The target is hemerythrin from Comamonadaceae.

Target sequence: MTRLQWSAALSLDMPAIDDGHQRLVELLDLAHEARDTSLVDRWRDLFTHTALIFEREDRWMNATRFSSGPVHSTQHKVVLQVMSEGLAAGEAGDLATVRQMAGELGQWFANHSQSMDAALALHLRKTGYDPATGVLSMPDDIALAAQGRASPQA

Starting binder sequence: SRSRRDAAMEKFYRRMMKLLKLLEELVREVRKEFRDSDAFDRFFSGSDSDSESDDDDDDDDDDEARLLRALLKDMRFLLKLILRLLKSYLANA

The predicted pose of the binder on its target:
Amino acid sequence: MTRLQWSAALSLDMPAIDDGHQRLVELLDLAHEARDTSLVDRWRDLFTHTALIFEREDRWMNATRFSSGPVHSTQHKVVLQVMSEGLAAGEAGDLATVRQMAGELGQWFANHSQSMDAALALHLRKTGYDPATGVLSMPDDIALAAQGRASPQA
Amino acid sequence: SRSRRDAAMEKFYRRMMKLLKLLEELVREVRKEFRDSDAFDRFFSGSDSDSESDDDDDDDDDDEARLLRALLKDMRFLLKLILRLLKSYLANA
């Protein structure tokens, strides 16, 4: 089985995160169901969306100086690089690898969203950050927490 | 054909080294985040933990272990993805 499906159990009660995650699950399902002739296009759609939501999360983590931001963002870089290599493999004709990677990506995402993204959602709620608007204004508590743990990229 | 495979293999090795360097960076960030953590020491000191079942329940010290377990599980999935890429290259080269 193991195919990821959206459900209330995946919700982090934060629409800005949940909307992107729900779309990712939908695109992953489309890749799972794709015929051989469309699989690479569905994988590209999934890759493009994943890059978008990772970019948003990375911005939120940086703006709020989330202490686990460096670990989280570095994982994003690995996943995107792997997905881009999967796209190249599919374009070279290796569709079986893309299908297998879709299964592995789904397992990664289920675990990642319920751990790392859940921690991010909690952080954003505690700091009063408004993810719907992307406002960068932060209370001093966020700055102190990020300073105490952050990977300083400055 | 062999010469083309050698060139493709060298190119793929270079890209895989880029991925491995990113994984190395990830490991460094995990070690920094859990530097003073008993959970980290347990995981890498050979303490056997076959409690993959969900009997984790309510100890505040276990929140850190739970997060570390989740991170290591993430990294295991990422390694599986990378191994898939390697198998793809070897099968098609």

All structures and binding effects here are computed estimates that only experiments could confirm.

## Step 1: Arg15

The first substitution is arginine 15 to tryptophan, in binder helix 1, where the arginine forms a salt bridge with target Glu85. The variant is expected to bind on par with the starting design, which remains the incumbent. Tryptophan lies against target Gln81 and Glu85, perhaps making up in packing for the lost charge pair.

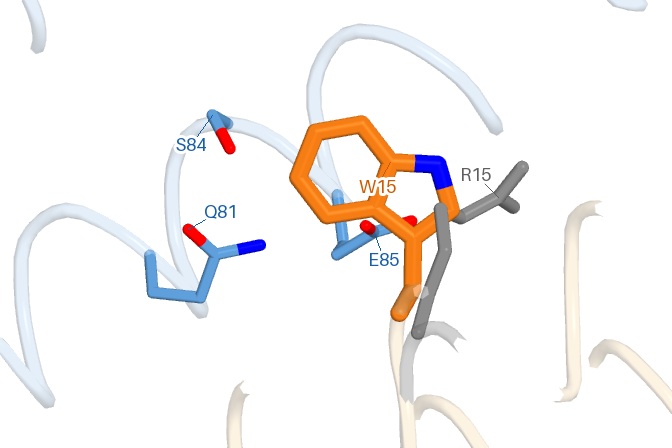
Arginine 15 to tryptophan near target Gln81 and Glu85, with the old side chain gray, the new one orange and target residues blue. In every panel, a dashed line is a polar contact in that particular model; some don't hold up in repeat predictions, and the text doesn't count them.

## Step 2: Leu26

Leucine 26, resting on target Thr74 and Gln75 from helix 1, changes to methionine. Grafting this onto the incumbent loosens its predicted grip. Methionine keeps the same partners, so the local contacts offer no explanation, though binder Asn92 loses its hydrogen bond to target Asp94.

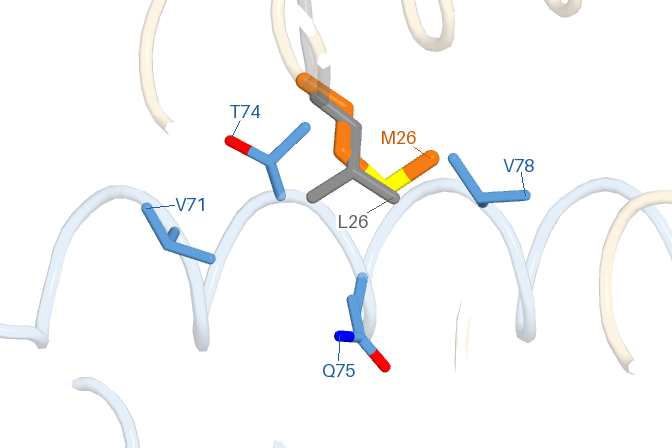
Leucine 26 to methionine beside target Thr74 and Gln75.

## Step 3: Leu26, Val30, Leu85

This step combines leucine 26 to tyrosine, valine 30 to alanine and, in helix 3, leucine 85 to tyrosine. Leu26 meets target Thr74 and Gln75, Val30 grazes Val71, and Leu85 contacts Glu85 and Met101. The predicted call is greatly reduced binding. No reliable complex emerges, and the substitutions cannot be judged separately.

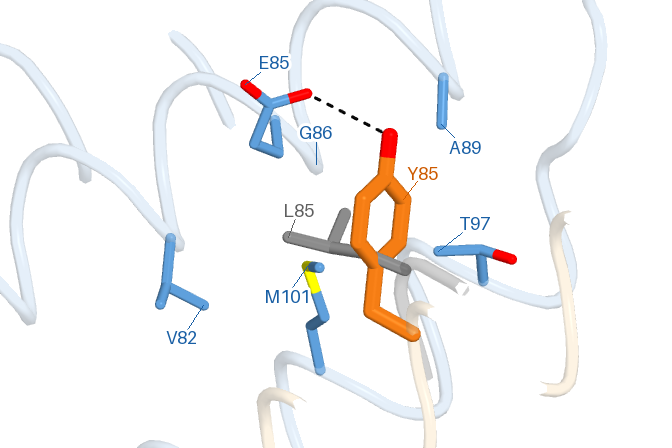
Leucine 85 to tyrosine near target Val82, Glu85 and Met101.

## Step 4: Leu19, Leu22, Glu29

Helix 1 takes leucine 19 to lysine, leucine 22 to glycine and glutamate 29 to leucine. The leucines together cover target Lys77, Val78, Gln81 and Val82, while the glutamate touches Pro70 and Val71. Computed binding is much weakened relative to the incumbent. The binder's placement becomes uncertain, plausibly because nonpolar cover is lost and glycine destabilizes the helix.

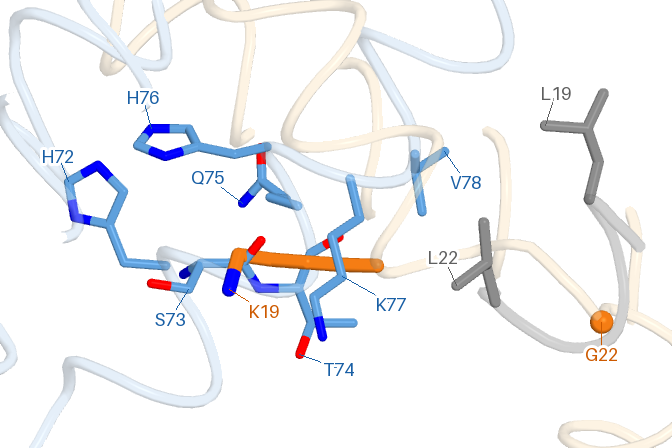
Leucine 19 to lysine and leucine 22 to glycine, laid onto the earlier design's pose near target Lys77 and Val78.

## Step 5: Leu26

Leucine 26, against target Thr74 and Gln75, now changes to lysine. The model suggests affinity far lower than before. It finds no convincing binding arrangement, probably because a charge is costly at this packed position.

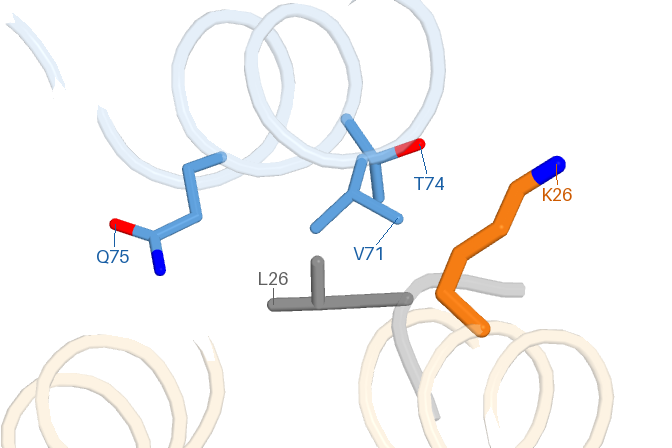
Leucine 26 to lysine near target Val71, Thr74 and Gln75.

## Step 6: Lys73

In helix 3, lysine 73 to tyrosine replaces a side chain touching target Asn111. This variant is predicted to bind more weakly than the incumbent. The ring reaches only that same asparagine, so the contacts leave the decline unexplained.

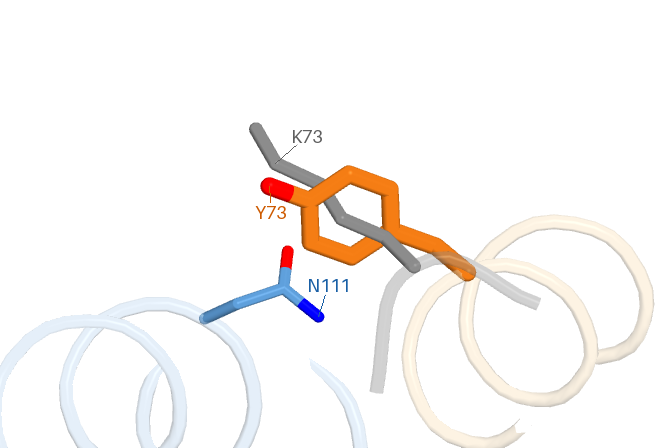
Lysine 73 to tyrosine beside target Asn111.

## Step 7: Lys80, Ala91

Helix 3 receives lysine 80 to arginine and alanine 91 to arginine. The lysine lies against target Glu104, and the alanine has no lasting contact. Grafting both onto the incumbent improves its predicted grip, and the variant takes its place. Arg80 stays on Glu104, while Arg91 finds no stable partner. Added positive charge near target Glu104 and Asp94 may help, but neither substitution is tested alone.

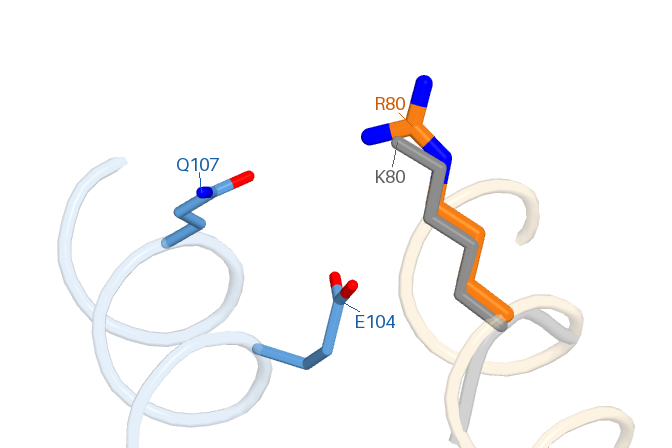
Lysine 80 to arginine near target Glu104 and Gln107.

## Step 8: Leu19

Leucine 19, which sits on target Gln81 and Val82, changes to aspartate. The prediction is sharply reduced binding. No dependable complex forms, as with lysine here in the step 4 combination, suggesting that charge of either sign is unwelcome beside the valine.

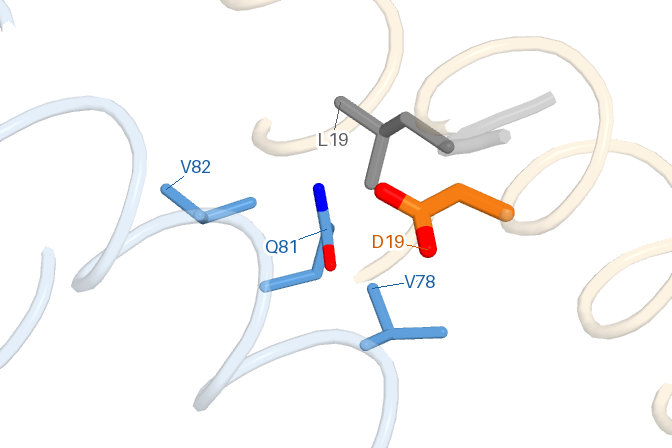
Leucine 19 to aspartate near target Val78, Gln81 and Val82.

## Step 9: Leu22

Leucine 22 to asparagine alters a residue spanning target Lys77, Val78 and Gln81. Binding is computed to weaken relative to the incumbent. Asparagine keeps Lys77 and hydrogen-bonds to Gln81 but leaves Val78, and binder Lys18 stops packing against Gln81. The new bond apparently cannot repay the lost packing.

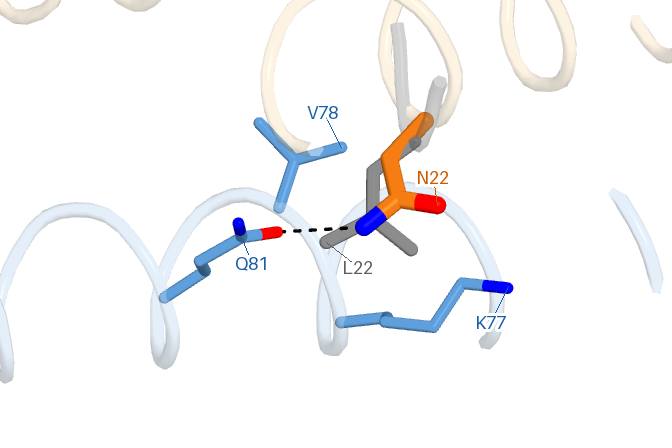
Leucine 22 to asparagine among target Lys77, Val78 and Gln81.

## Step 10: Phe77, Leu81, Ile82

The helix 3 substitutions are phenylalanine 77 to tyrosine, leucine 81 to arginine and isoleucine 82 to phenylalanine. Phe77 contacts target Gln107 and Trp108, Leu81 covers Val82, Met101 and Glu104, and Ile82 brushes Val82. The model suggests that affinity falls far below the incumbent's.

Tyr77 retains only Trp108, Phe82 has no persistent contact, and binder Asp74 loses its hydrogen bond to target Gln75. Arg81 bonds to target Gln100 and pairs with Glu104, but also puts a charge against Val82 and Met101, one possible cause of the loss.

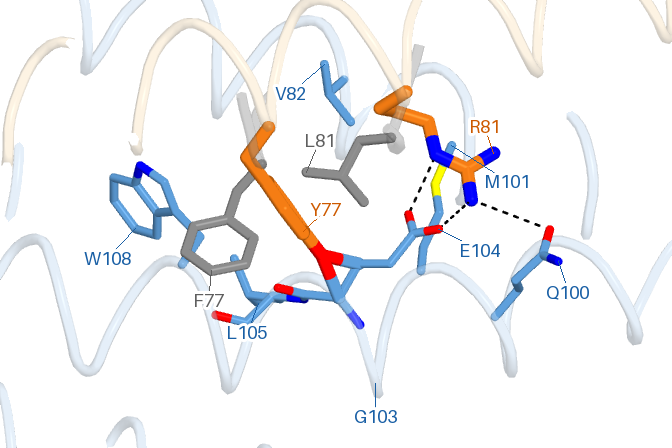
Leucine 81 to arginine and phenylalanine 77 to tyrosine near target Met101, Glu104 and Trp108.

## Step 11: Arg15, Leu22, Leu78

This step joins arginine 15 to glutamine, leucine 22 to isoleucine and leucine 78 to methionine. Arg15 pairs with target Glu85, Leu22 spans Lys77, Val78 and Gln81, and Leu78, in helix 3, touches Gln75, Val78 and Trp108. The variant is expected to bind far more weakly than the incumbent. Its position on the target is unresolved, though reshaping both leucines around Val78 may contribute.

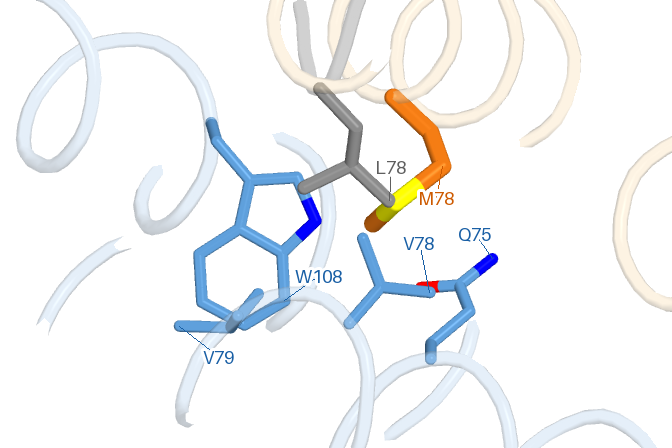
Leucine 78 to methionine near target Gln75, Val78 and Trp108.

## Step 12: Glu33

Glutamate 33 in helix 1 hydrogen-bonds to Ser68 in a target loop and touches Val71. Grafting glutamate 33 to glutamine onto the incumbent leaves its predicted grip about unchanged, and the substitution is not kept. The amide preserves these contacts, so the charge seems dispensable.

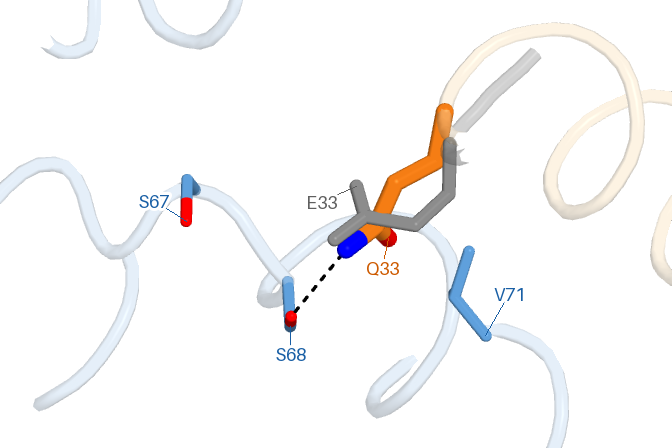
Glutamate 33 to glutamine beside target Ser68 and Val71.

## Step 13: Leu78, Ser88

Leucine 78 to methionine comes with serine 88 to leucine. The leucine meets target Gln75, Val78 and Trp108, and the serine hydrogen-bonds to Asp94 and Thr97. The predicted call is a large reduction in binding. Met78 trades Trp108 for Val79, and Leu88 touches Thr97 but cannot replace the hydroxyl's bonds. Binder Asp74 and Asn92 also lose bonds to target Gln75 and Asp94, respectively. Either substitution could be responsible.

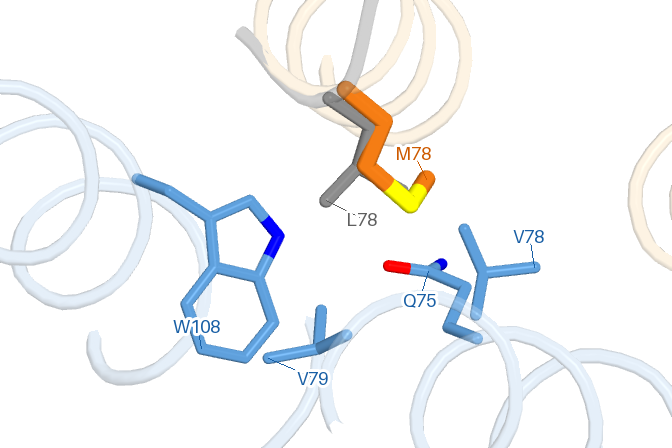
Leucine 78 to methionine among target Val78, Val79 and Trp108.

## Step 14: Leu26

Leucine 26, touching target Thr74, Gln75 and Val78 in the incumbent, changes to isoleucine. Computed binding is weakened. Isoleucine misses Val78, and binder Glu25 loses a salt bridge to target Lys77. Branching nearer the backbone may fit this site less well.

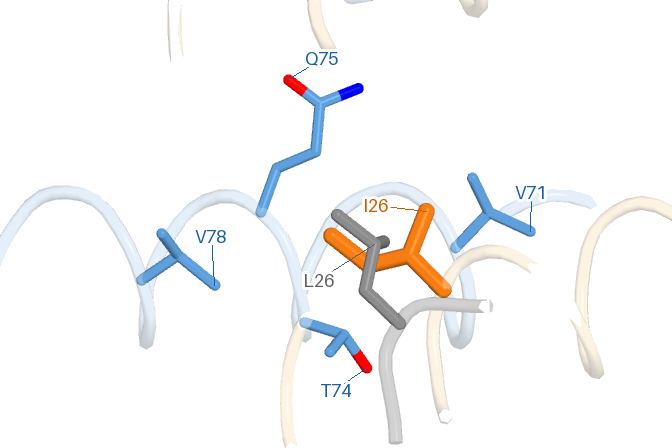
Leucine 26 to isoleucine near target Thr74, Gln75 and Val78.

## Step 15: Asp74

Aspartate 74 to glutamine changes a helix 3 residue that hydrogen-bonds to target Gln75, Asn111 and His112 and leans on Trp108. The model suggests higher affinity than before, making this variant the incumbent. Glutamine keeps those partners and adds a hydrogen bond to target Ser115, which binder Leu67 now also touches. Although some contacts lapse elsewhere, the longer, neutral amide probably suits this polar cluster because it both donates and accepts hydrogen bonds.

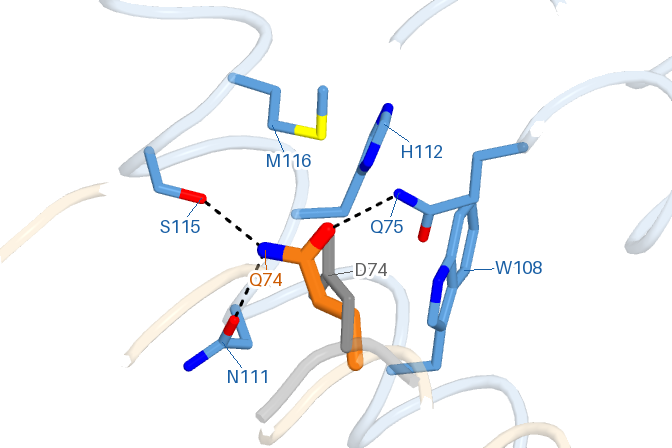
Aspartate 74 to glutamine among target Gln75, Asn111, His112 and Ser115.

## Step 16: Phe77, Arg84, Leu85

Helix 3 takes phenylalanine 77 to isoleucine, arginine 84 to leucine and leucine 85 to isoleucine. Phe77 rests on target Gln107 and Trp108, Arg84 bonds to Gln100 and pairs with Glu104, and Leu85 touches Val82, Glu85 and Met101. The variant is predicted to bind more strongly than the incumbent, and it is carried forward.

Ile77 adds target Glu104, Leu84 exchanges polar bonds for packing on Gln100 and Met101, and Ile85 keeps the same partners. Binder Arg80 gains a hydrogen bond to target Gln107. Fuller nonpolar cover of Met101 may help, though the credit belongs to the set.

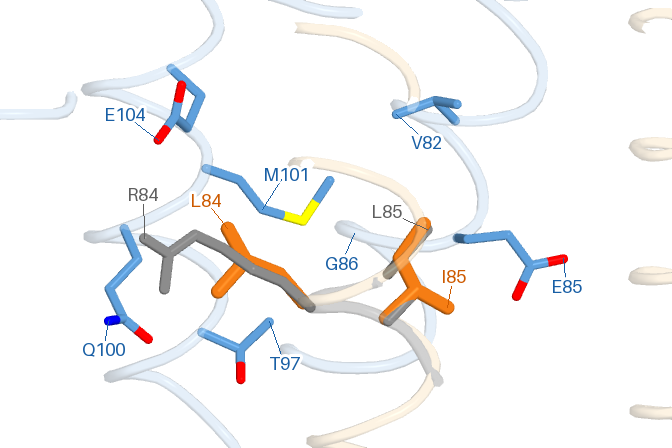
Arginine 84 to leucine and leucine 85 to isoleucine near target Val82, Gln100 and Met101.

## Step 17: Lys18, Leu26, Leu81

The substitutions are lysine 18 to histidine, leucine 26 to phenylalanine and leucine 81 to methionine. Lys18 hydrogen-bonds to target Gln81, Leu26 meets Thr74 and Gln75, and Leu81 covers Val82, Met101 and Glu104. Grafting these on leaves the predicted grip roughly unchanged, so the incumbent stays. His18 only skims Gln81, Phe26 swaps Thr74 for Val71, and Met81 also reaches Leu105. Gains and losses may cancel.

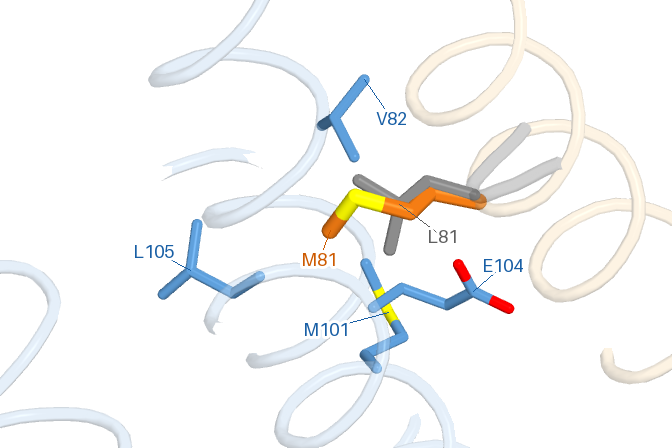
Leucine 81 to methionine among target Val82, Met101, Glu104 and Leu105.

## The resulting design

The best design comes from step 16 and carries Gln74, Ile77, Arg80, Leu84, Ile85 and Arg91. It is predicted to bind far better than the starting design, with a confidently modelled interface.

Final binder sequence: SRSRRDAAMEKFYRRMMKLLKLLEELVREVRKEFRDSDAFDRFFSGSDSDSESDDDDDDDDDDEARLLRALLKQMRILLRLILLILKSYLRNA

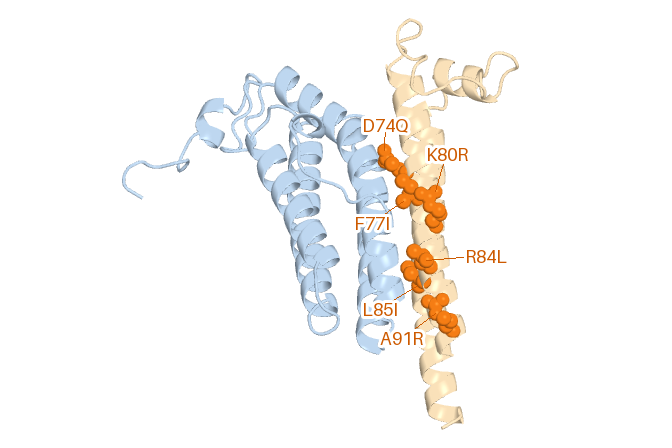
The whole final complex, with the target pale blue, the binder pale orange and side chains that differ from the start as orange spheres.

## What the target wants

The predictions favor a nonpolar core from binder helices 1 and 3. Leucines 19, 22, 26 and 78 cover the target helix around Val78 and Val82, while Ile77, Leu81, Leu84 and Ile85 extend the cover to target Met101 and Trp108. At binder position 26, leucine outperforms methionine and isoleucine, and phenylalanine is tolerated in one combination.

Around this core they favor matched polar groups: binder Gln74 among target Gln75, Asn111, His112 and Ser115, Ser88 by Asp94, and Arg80 and Arg91, which in the final model form salt bridges with Glu104 and Asp94. Binder positions 15 and 33 are more forgiving, accepting tryptophan and glutamine respectively.

The predictions argue against charge at binder positions 19 and 26, a small polar residue at 22 and tyrosine at 73. Arginine at 81 and methionine at 78 are also suspect, though both appear only alongside other substitutions.